# Binder mutations against a calcium/calmodulin-dependent protein kinase II association-domain protein

The target is a calcium/calmodulin-dependent protein kinase II association-domain-containing protein.

Target sequence: MKAHLFLASLFVFTVLFSSCNSETKKPIALVQNQSLNRELVLEVMQKHLEAISKRDLETLESTLSPEGNMQLILPGTEIIEKTSGFMDYHREWFKSNNWTLKSEILNSDVGEIMASVVVESIYKEPERDGKPYFNRMHVSYVLKKTTGKWFVIKDHMASVEKSTYSE

Starting binder: MSEAARAKLAEYEAKGVTLNDEQKEKFEAAVDAGDDDSAKALAIIFHKKNSGIFFLGDFFLDD

Predicted complex (target, then binder):
């Protein structure tokens, strides 16, 4: 009689010790937050890239920081540093319909408040002066988490391979 | 009064590339708003458009 009650009590304590796994909620919550951050960063990055490819100014602007900082580094010219300059450049560029841009995310490093994403972008003009043009680029992007949402705040483009038009 | 943006525009005009009336109006609106970054961006993209330079290509083909 005493032994059976003691074994039943041990079984109840064993169940309670199995319930101690709930005390790891901090580690599980941290892992879920890290996974969520990565998923959200990649979602914003894809949204930004698709907006450029589709000439969608409203969607493009929605991926930029409400703080107004967006660095744009183009080949062979000055740095543009603000959302207003970035949007004005793209607004005028998107009026031209003689080009395509295709992009693929190559890698990402996602922290708690900052992220880095590397993209391959292939810019093409089918014809200018009777010849096709292309520029295959690696683009480094920086994103920042502001008030719980991720925004693109910097880019830097570097050509890997491009058309040449020397005589 | 964006001196840097106006200097960049003057540099392009010296190379024989001028803005049309609509482009100039947009550039001047950015200057009047005190948005030096927008004025610079407009000077760059309008120069590329008016020169027939590729939008994501080199600014000048001859280095």
């Amino acid at each position: 009689m005493k032994a059976h009650l003691f074994l039943a009590s041990l079984f109840v304590f064993t169940v309670l010790f199995s319930s101690c796994n709930s005390e790891t909620k901090k580690p599980i919550a941290l892992v879920q937050n890290q996974s969520l951050n990565r998923e959200l960063v990649l979602e914003v990055m894809q949204k930004h890239l698709e907006a450029i490819s589709k000439r969608d100014l409203e969607t493009l602007e929605s991926t930029l920081s409400p703080e107004g900082n967006m660095q744009l580094i183009l080949p062979g010219t000055e740095i543009i540093e603000k959302t207003s300059g970035f949007m004005d450049y793209h607004r005028e560029w998107f009026k031209s319909n003689n080009w395509t841009l295709k992009s693929e995310i190559l890698n990402s490093d996602v922290g708690e408040i900052m992220a880095s994403v590397v993209v391959e972008s292939i810019y093409k003009e089918p014809e200018r002066d009777g010849k096709p043009y292309f520029n295959r680029m690696h683009v480094s992007y920086v994103l920042k988490k502001t008030t719980g949402k991720w925004f693109v705040i910097k880019d830097h483009m570097a050509s890997v391979e491009k058309s040449t038009y020397s005589e | 009064m964006s001196e840097a943006a106006r200097a960049k525009l003057a540099e392009y005009e010296a190379k024989g590339v001028t803005l049309n009336d609509e482009q100039k109006e947009k550039f001047e609106a950015a200057v009047d708003a005190g948005d030096d970054d927008s004025a610079k961006a407009l000077a760059i993209i309008f120069h590329k458009k008016n020169s027939g330079i590729f939008f994501l290509g080199d600014f000048f083909l001859d280095d």

All structures and binding outcomes here come from computation, not measurement.

## The binder's loop and third helix

Q: The first baseline is the starting binder, whose loop residue F54 only grazes target Y123, E125 and R128. Is the F54L variant expected to keep, gain or lose binding?

A: It is likely to lose binding. The backbone of L54 hydrogen-bonds to target W93, and binder D58 gains a hydrogen bond and packing with target Y133. These added contacts do not explain the loss.

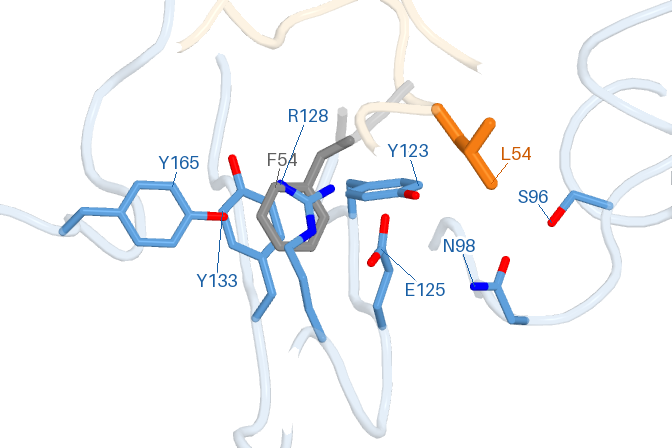
F54L, with the old side chain in gray, the new one in orange and target residues, including Y123, E125 and R128, in blue. Throughout, dashed lines are the polar contacts of just the one model drawn; the text follows the consensus of the predictions, so the two can differ.

Q: In the binder's third helix, I45 nestles against target Y89, E92 and W93. Can the I45K variant out-bind the baseline?

A: No, it is predicted to fall far short. The variant cannot be placed on the target with confidence, so its contacts are unknown. Burying a charge beside two aromatic rings is probably costly at a site that suits a hydrophobic side chain.

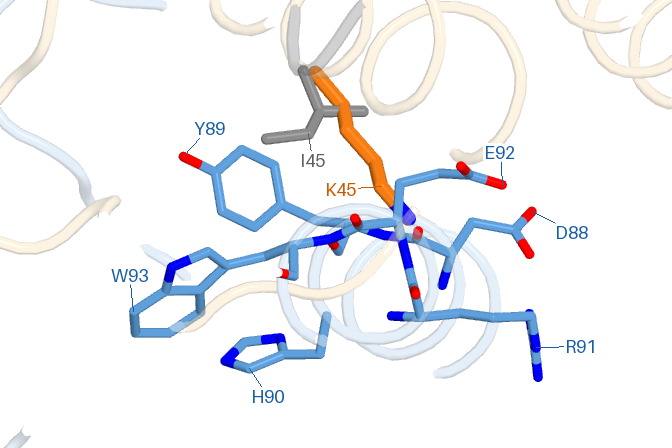
I45K laid onto the baseline's pose, with target Y89, E92 and W93.

Q: Binder D37, in the same helix, lies against target I80, E81 and K82 and hydrogen-bonds to the backbone of E81 and K82, despite the like charge of E81. Is the D37W variant a weaker or stronger partner?

A: Much weaker, by prediction. W37 still touches target E81 and K82, but the hydrogen bonds vanish and the binder shifts. New contacts form elsewhere, while binder D35, K40 and A41 lose their hold on target S84, I79 and I80, respectively. Aspartate probably anchors this end of the helix by accepting backbone hydrogen bonds, which the tryptophan side chain cannot do.

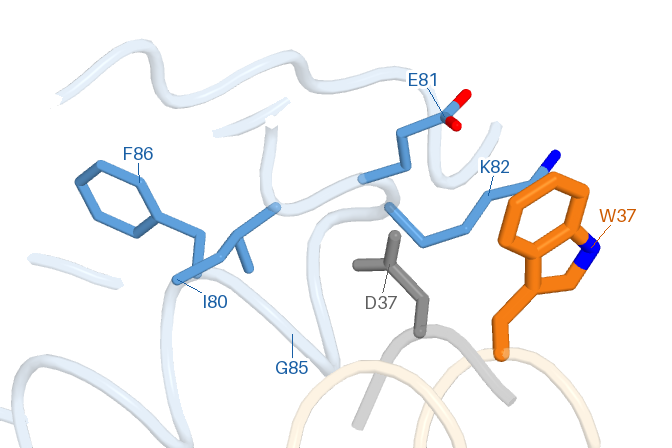
D37W beside target I80, E81 and K82.

Q: Binder F55, in the loop, rests against target W93, S96 and Y123, and its backbone hydrogen-bonds to target Y89. Should the F55P variant keep, gain or lose binding?

A: It is likely to gain binding, and it becomes the baseline. P55 retains the bond to Y89 and the contact with W93. Binder K48 now also hydrogen-bonds to target Y89, while binder F54 and F59 settle against target Y123 and T77, respectively. Proline restricts the backbone and may hold the loop in a shape that helps its neighbours fit.

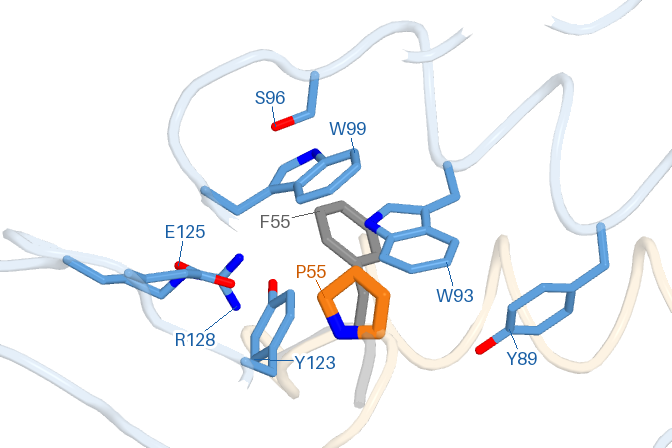
F55P with target Y89, W93, S96 and Y123.

Q: With P55 in place, binder D37 still touches target I80 and bonds to the backbone of target E81 and K82. Can the D37R variant out-bind this baseline?

A: No, its predicted binding falls far short, and no reliable pose emerges. A positive charge might seem attractive near target E81, but arginine, like tryptophan, is bulky and cannot replace aspartate as a hydrogen-bond acceptor. The backbone bonds seem to matter more than the nearby charge.

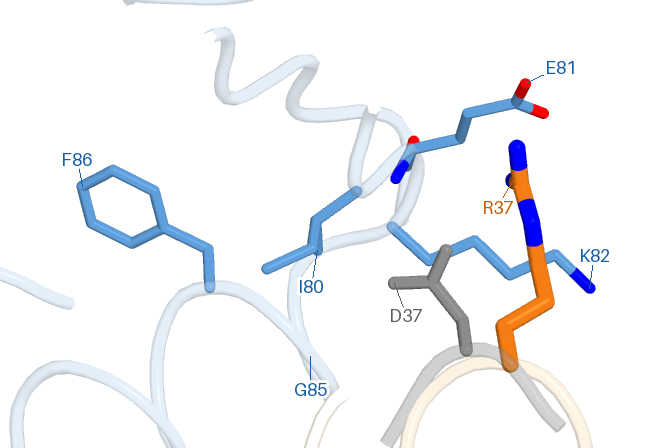
D37R laid onto the baseline's pose, near target I80, E81 and K82.

Q: Binder L56 reaches from the loop into a hydrophobic pocket formed by target W93, M137 and M157. Is the L56F variant a weaker or stronger partner?

A: Weaker, as modelled. F56 keeps those contacts, adds target L74, L101 and Y123, and makes a backbone hydrogen bond to target N135. Binder K8 also gains a salt bridge with target E78. However, binder K48 loses its bond to target Y89, and binder F59 leaves target T77. The large, rigid ring may fill the pocket at the expense of the surrounding fit.

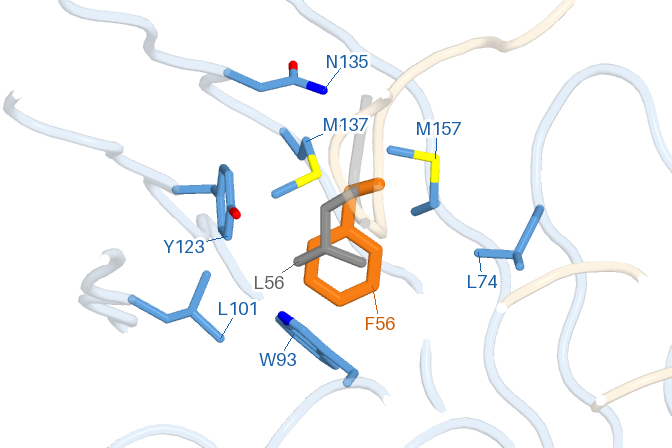
L56F among target L74, W93, L101, Y123, M137 and M157.

## Facing the target's helix

Q: Binder S38, in the third helix, hydrogen-bonds to target D88. Is the S38T variant expected to keep, gain or lose binding?

A: It is likely to lose binding. T38 hardly reaches D88. Binder I44 and F54 pick up contacts, but binder D35 loses its bond to target S84 and binder K26 its salt bridge with target E92. Threonine retains a hydroxyl, so its extra methyl group may be what spoils the bonding geometry.

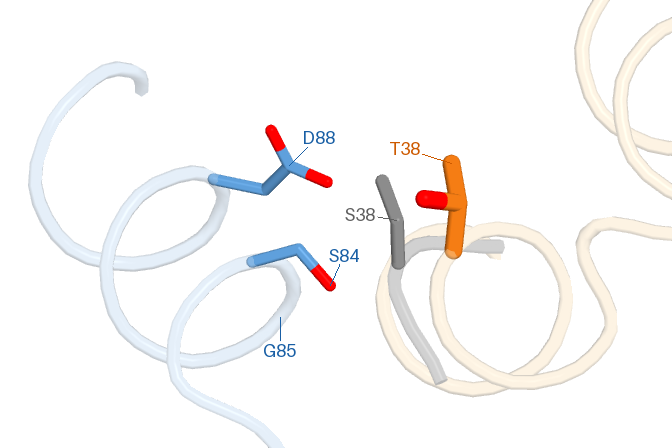
S38T near target S84, G85 and D88.

Q: Binder I45 spans target Y89, E92 and W93. Can the I45V variant out-bind the baseline?

A: No, it is predicted to fall short. V45 meets Y89 and E92 but no longer reaches W93. Together with the larger loss for lysine, this suggests that the position needs both hydrophobic character and enough length to reach the tryptophan.

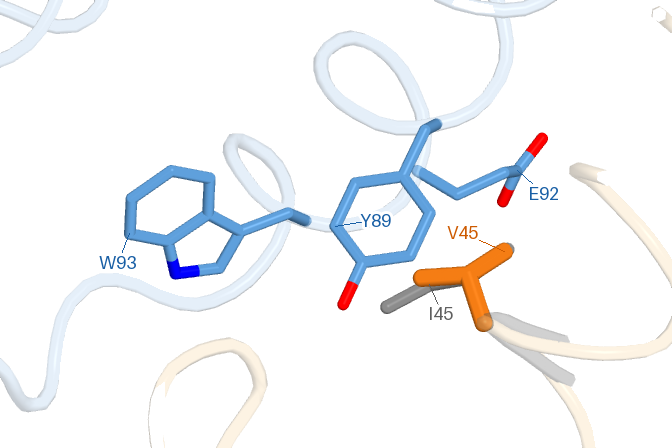
I45V facing target Y89, E92 and W93.

## The loop beside target Y133

Q: In the current baseline, binder F54 leans on target Y123 and Y133. Is the F54P variant a weaker or stronger partner?

A: Stronger, by prediction, so the baseline now carries both F54P and F55P. P54 sits against target R128, Y133 and Y165. Target Y165 also gains a contact with binder I53 and a hydrogen bond with the backbone of binder D58, although binder I44 leaves target I80. Consecutive prolines plausibly stiffen the loop, reducing the cost of ordering it on the target.

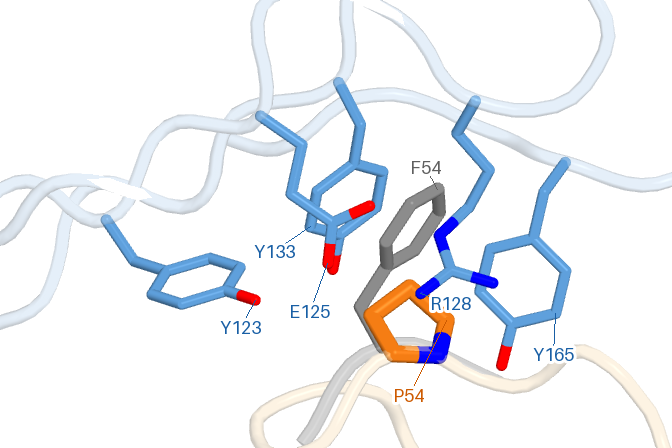
F54P with target Y123, R128, Y133 and Y165.

Q: Binder P54 now contacts target R128, Y133 and Y165. Should the P54L variant keep, gain or lose binding?

A: It is likely to lose binding. L54 touches target Y123, E125, R128 and Y133, while binder I53 and D58 part from target Y165. Leucine finds surface to cover, so the loss may reflect a freer backbone more than a shortage of packing.

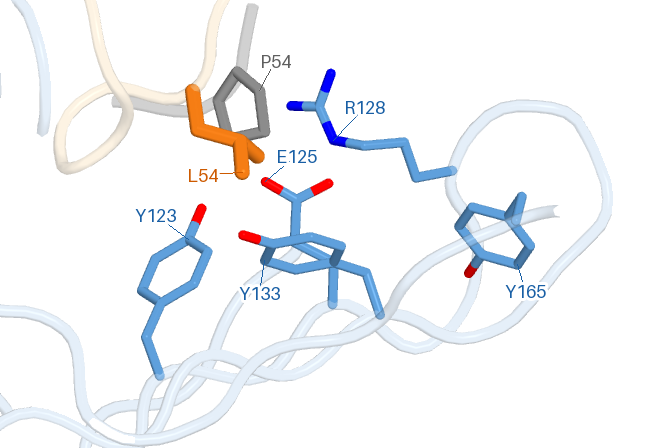
P54L with target Y123, E125, R128 and Y133.

## Around target D88 and E92

Q: Binder K26, in the second helix, forms a salt bridge with target E92 but also lies near the positive charge of target K95. Can the K26E variant out-bind the baseline?

A: No, it is predicted to tie, and the baseline stays unchanged. The salt bridge disappears, leaving E26 near the like charge of E92. Either charge has an unfavourable neighbour here, which may help explain why the reversal matters so little.

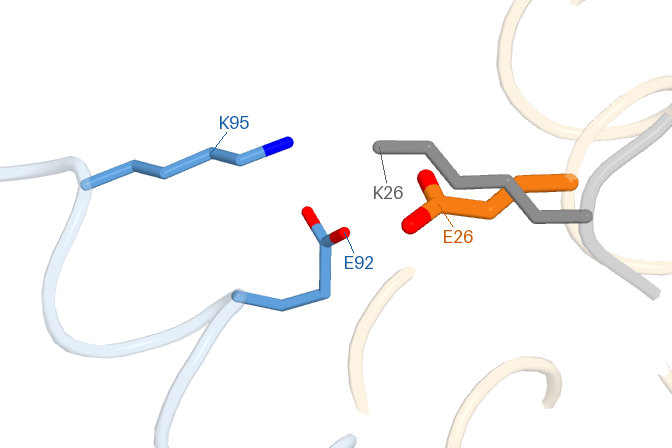
K26E near target E92 and K95.

Q: Binder L42, in the third helix, rests against target D88. Is the L42V variant a weaker or stronger partner?

A: Neither, as modelled, so L42 stays. V42 still touches D88, and binder D58 gains a contact with target G76. A smaller hydrophobic side chain seems sufficient against this polar patch, unlike at binder position 45.

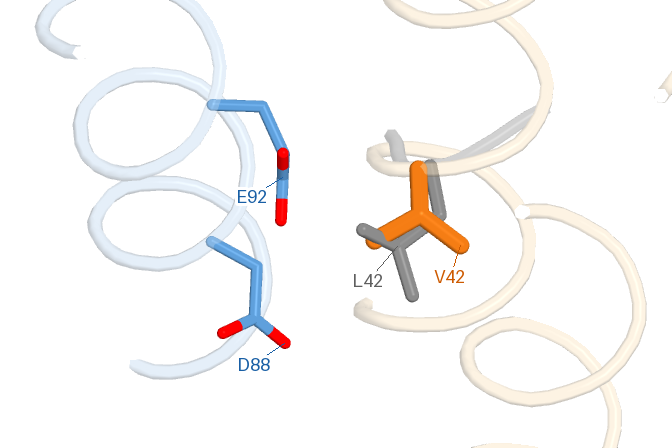
L42V beside target D88 and E92.

## The binder's loop and tail

Q: Near the end of the binder chain, L61 lies against target E78. Is the L61E variant expected to keep, gain or lose binding?

A: It is likely to keep it, and the baseline stands. E61 has no lasting contact with the target. Binder I53, P54 and D58 all lose target Y165, while binder I44 regains target I80. Neither the E78 contact nor those with Y165 appear essential.

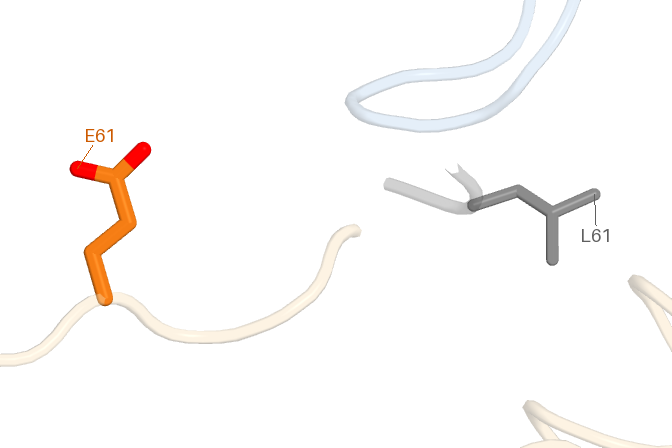
L61E, with the old binder laid onto the new pose and no target residue close enough to draw.

Q: Binder F59, also in the tail, shares a backbone-to-backbone hydrogen bond with target G76. Can the F59R variant out-bind the baseline?

A: No, the prediction is a tie, so F59 remains. R59 finds no stable partner. Once more, binder I53, P54 and D58 release target Y165, and binder I44 meets target I80. This stretch of the tail probably contributes little overall.

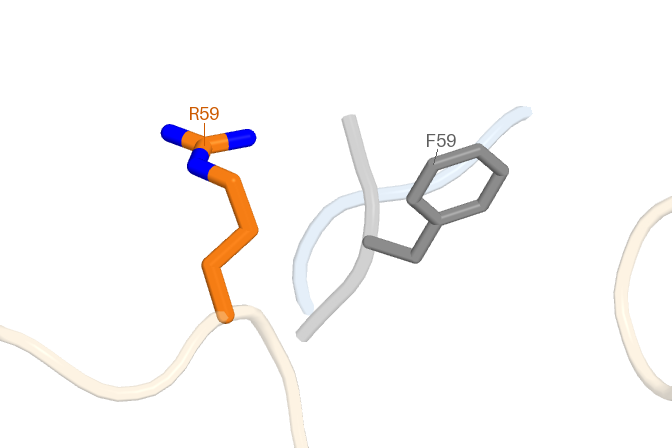
F59R, with the old binder overlaid on the new pose and no target residue within drawing range.

Q: Binder P54 fits against target R128, Y133 and Y165. Is the P54V variant a weaker or stronger partner?

A: Far weaker, by prediction. V54 only brushes R128, and the binder moves on the target. Binder P55 loses its backbone bond to target Y89 and meets target Y123 and R128. Binder I44 trades target Y89 for L74, and binder I53 leaves target Y165. Valine is close to proline in size, so backbone shape is the likelier issue, and branching next to the backbone may make it a poorer fit than leucine.

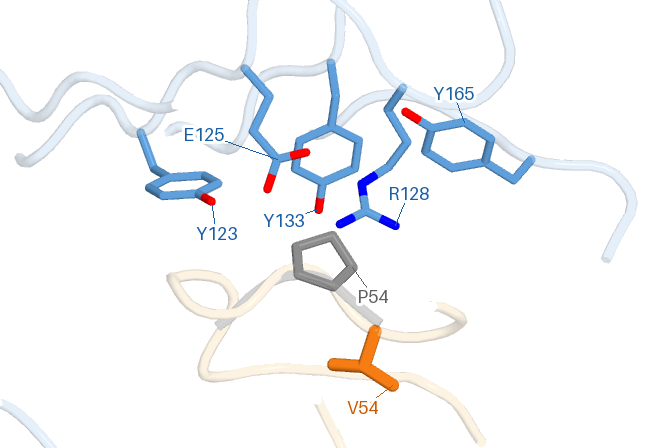
P54V near target Y123, R128, Y133 and Y165.

Q: Binder I53, just before the prolines, touches target Y165. Should the I53E variant keep, gain or lose binding?

A: It is likely to keep it, and the mutation is not carried forward. E53 makes only a glancing contact with target R128, and binder P54 and D58 lose target Y165. This again suggests that the advantage of P54 does not depend on Y165.

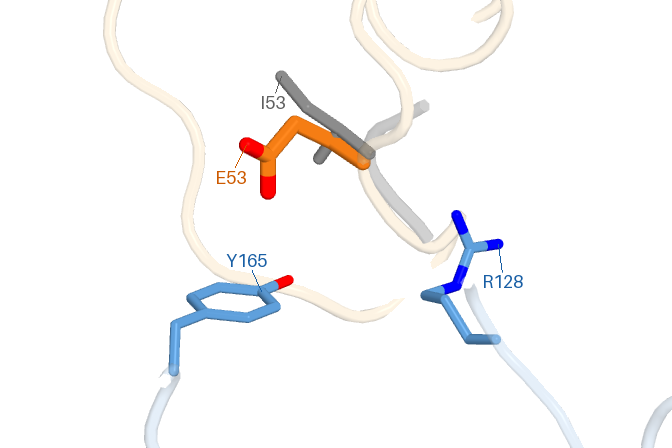
I53E near target R128 and Y165.

Q: Binder L61 contacts target E78 in the baseline. Can the L61P variant out-bind it?

A: No, it ties in computed binding, and L61 stays. P61 rests on target Y165 instead, and binder D58 meets target P75. Proline's benefit seems specific to position, since restricting this part of the tail brings no clear gain.

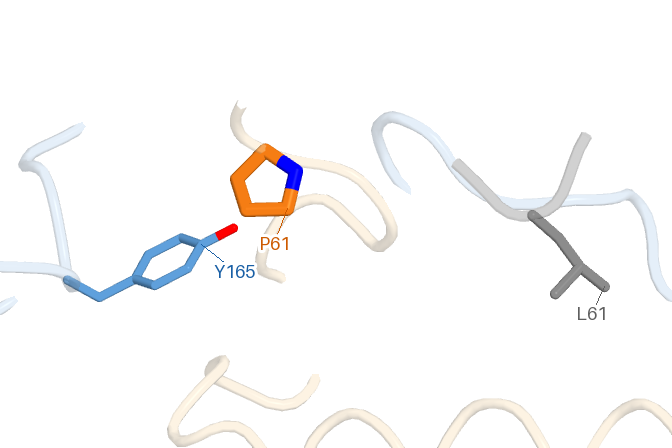
L61P beside target Y165, with the old binder laid onto the new pose.

## Around target W93

Q: Binder K49, in the third helix, lies along target E92, forming a salt bridge with its side chain and a hydrogen bond to its backbone. Is the K49Y variant a weaker or stronger partner?

A: Neither, by prediction, so K49 is retained. Y49 keeps the hydrogen bond without the salt bridge, and binder L42 gains a contact with target E92. As with binder K26, pairing charges with E92 appears dispensable.

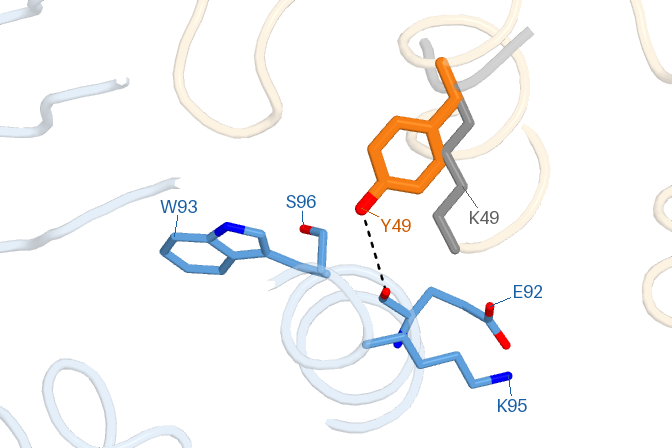
K49Y with target E92, W93, K95 and S96.

Q: Binder L56 now sits among target W93, Y123 and M137, with a backbone hydrogen bond to target N135. Is the L56M variant expected to keep, gain or lose binding?

A: It is likely to keep it, and L56 stays. M56 preserves those interactions and also reaches target P75 and M157. Flexible methionine may adapt to the pocket more easily than phenylalanine, though its extra contacts bring no clear benefit.

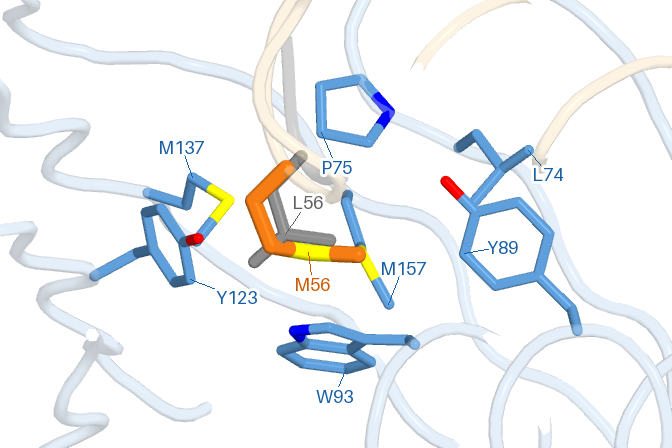
L56M among target P75, W93, Y123, M137 and M157.

## The whole interface

The best design carries F54P and F55P and is predicted to bind far better than the starting binder, with a confidently modelled interface.

Final sequence: MSEAARAKLAEYEAKGVTLNDEQKEKFEAAVDAGDDDSAKALAIIFHKKNSGIPPLGDFFLDD

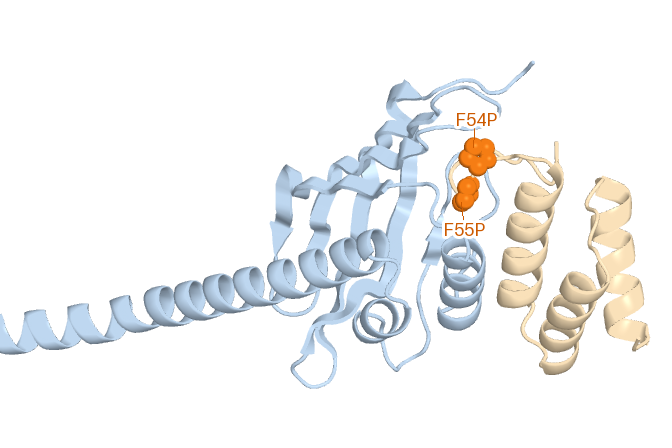
The final complex, with the target in pale blue, the binder in pale orange and the side chains changed by F54P and F55P as orange spheres.

The predictions favor a binder whose third helix combines small polar anchors with a hydrophobic contact. Aspartate at 37 bonds to the backbone of target E81 and K82, serine at 38 bonds to target D88, and isoleucine at 45 reaches both target Y89 and W93. In the binder's loop, they favor prolines at 54 and 55, probably for backbone shape, followed by leucine or methionine at 56 for the pocket around target W93 and M137. Binder positions 26, 42, 49, 53, 59 and 61 tolerate the mutations tried.

The predictions disfavor a binder with bulky replacements at 37, threonine at 38, a positive or shorter side chain at 45, leucine or especially valine at 54, or phenylalanine at 56.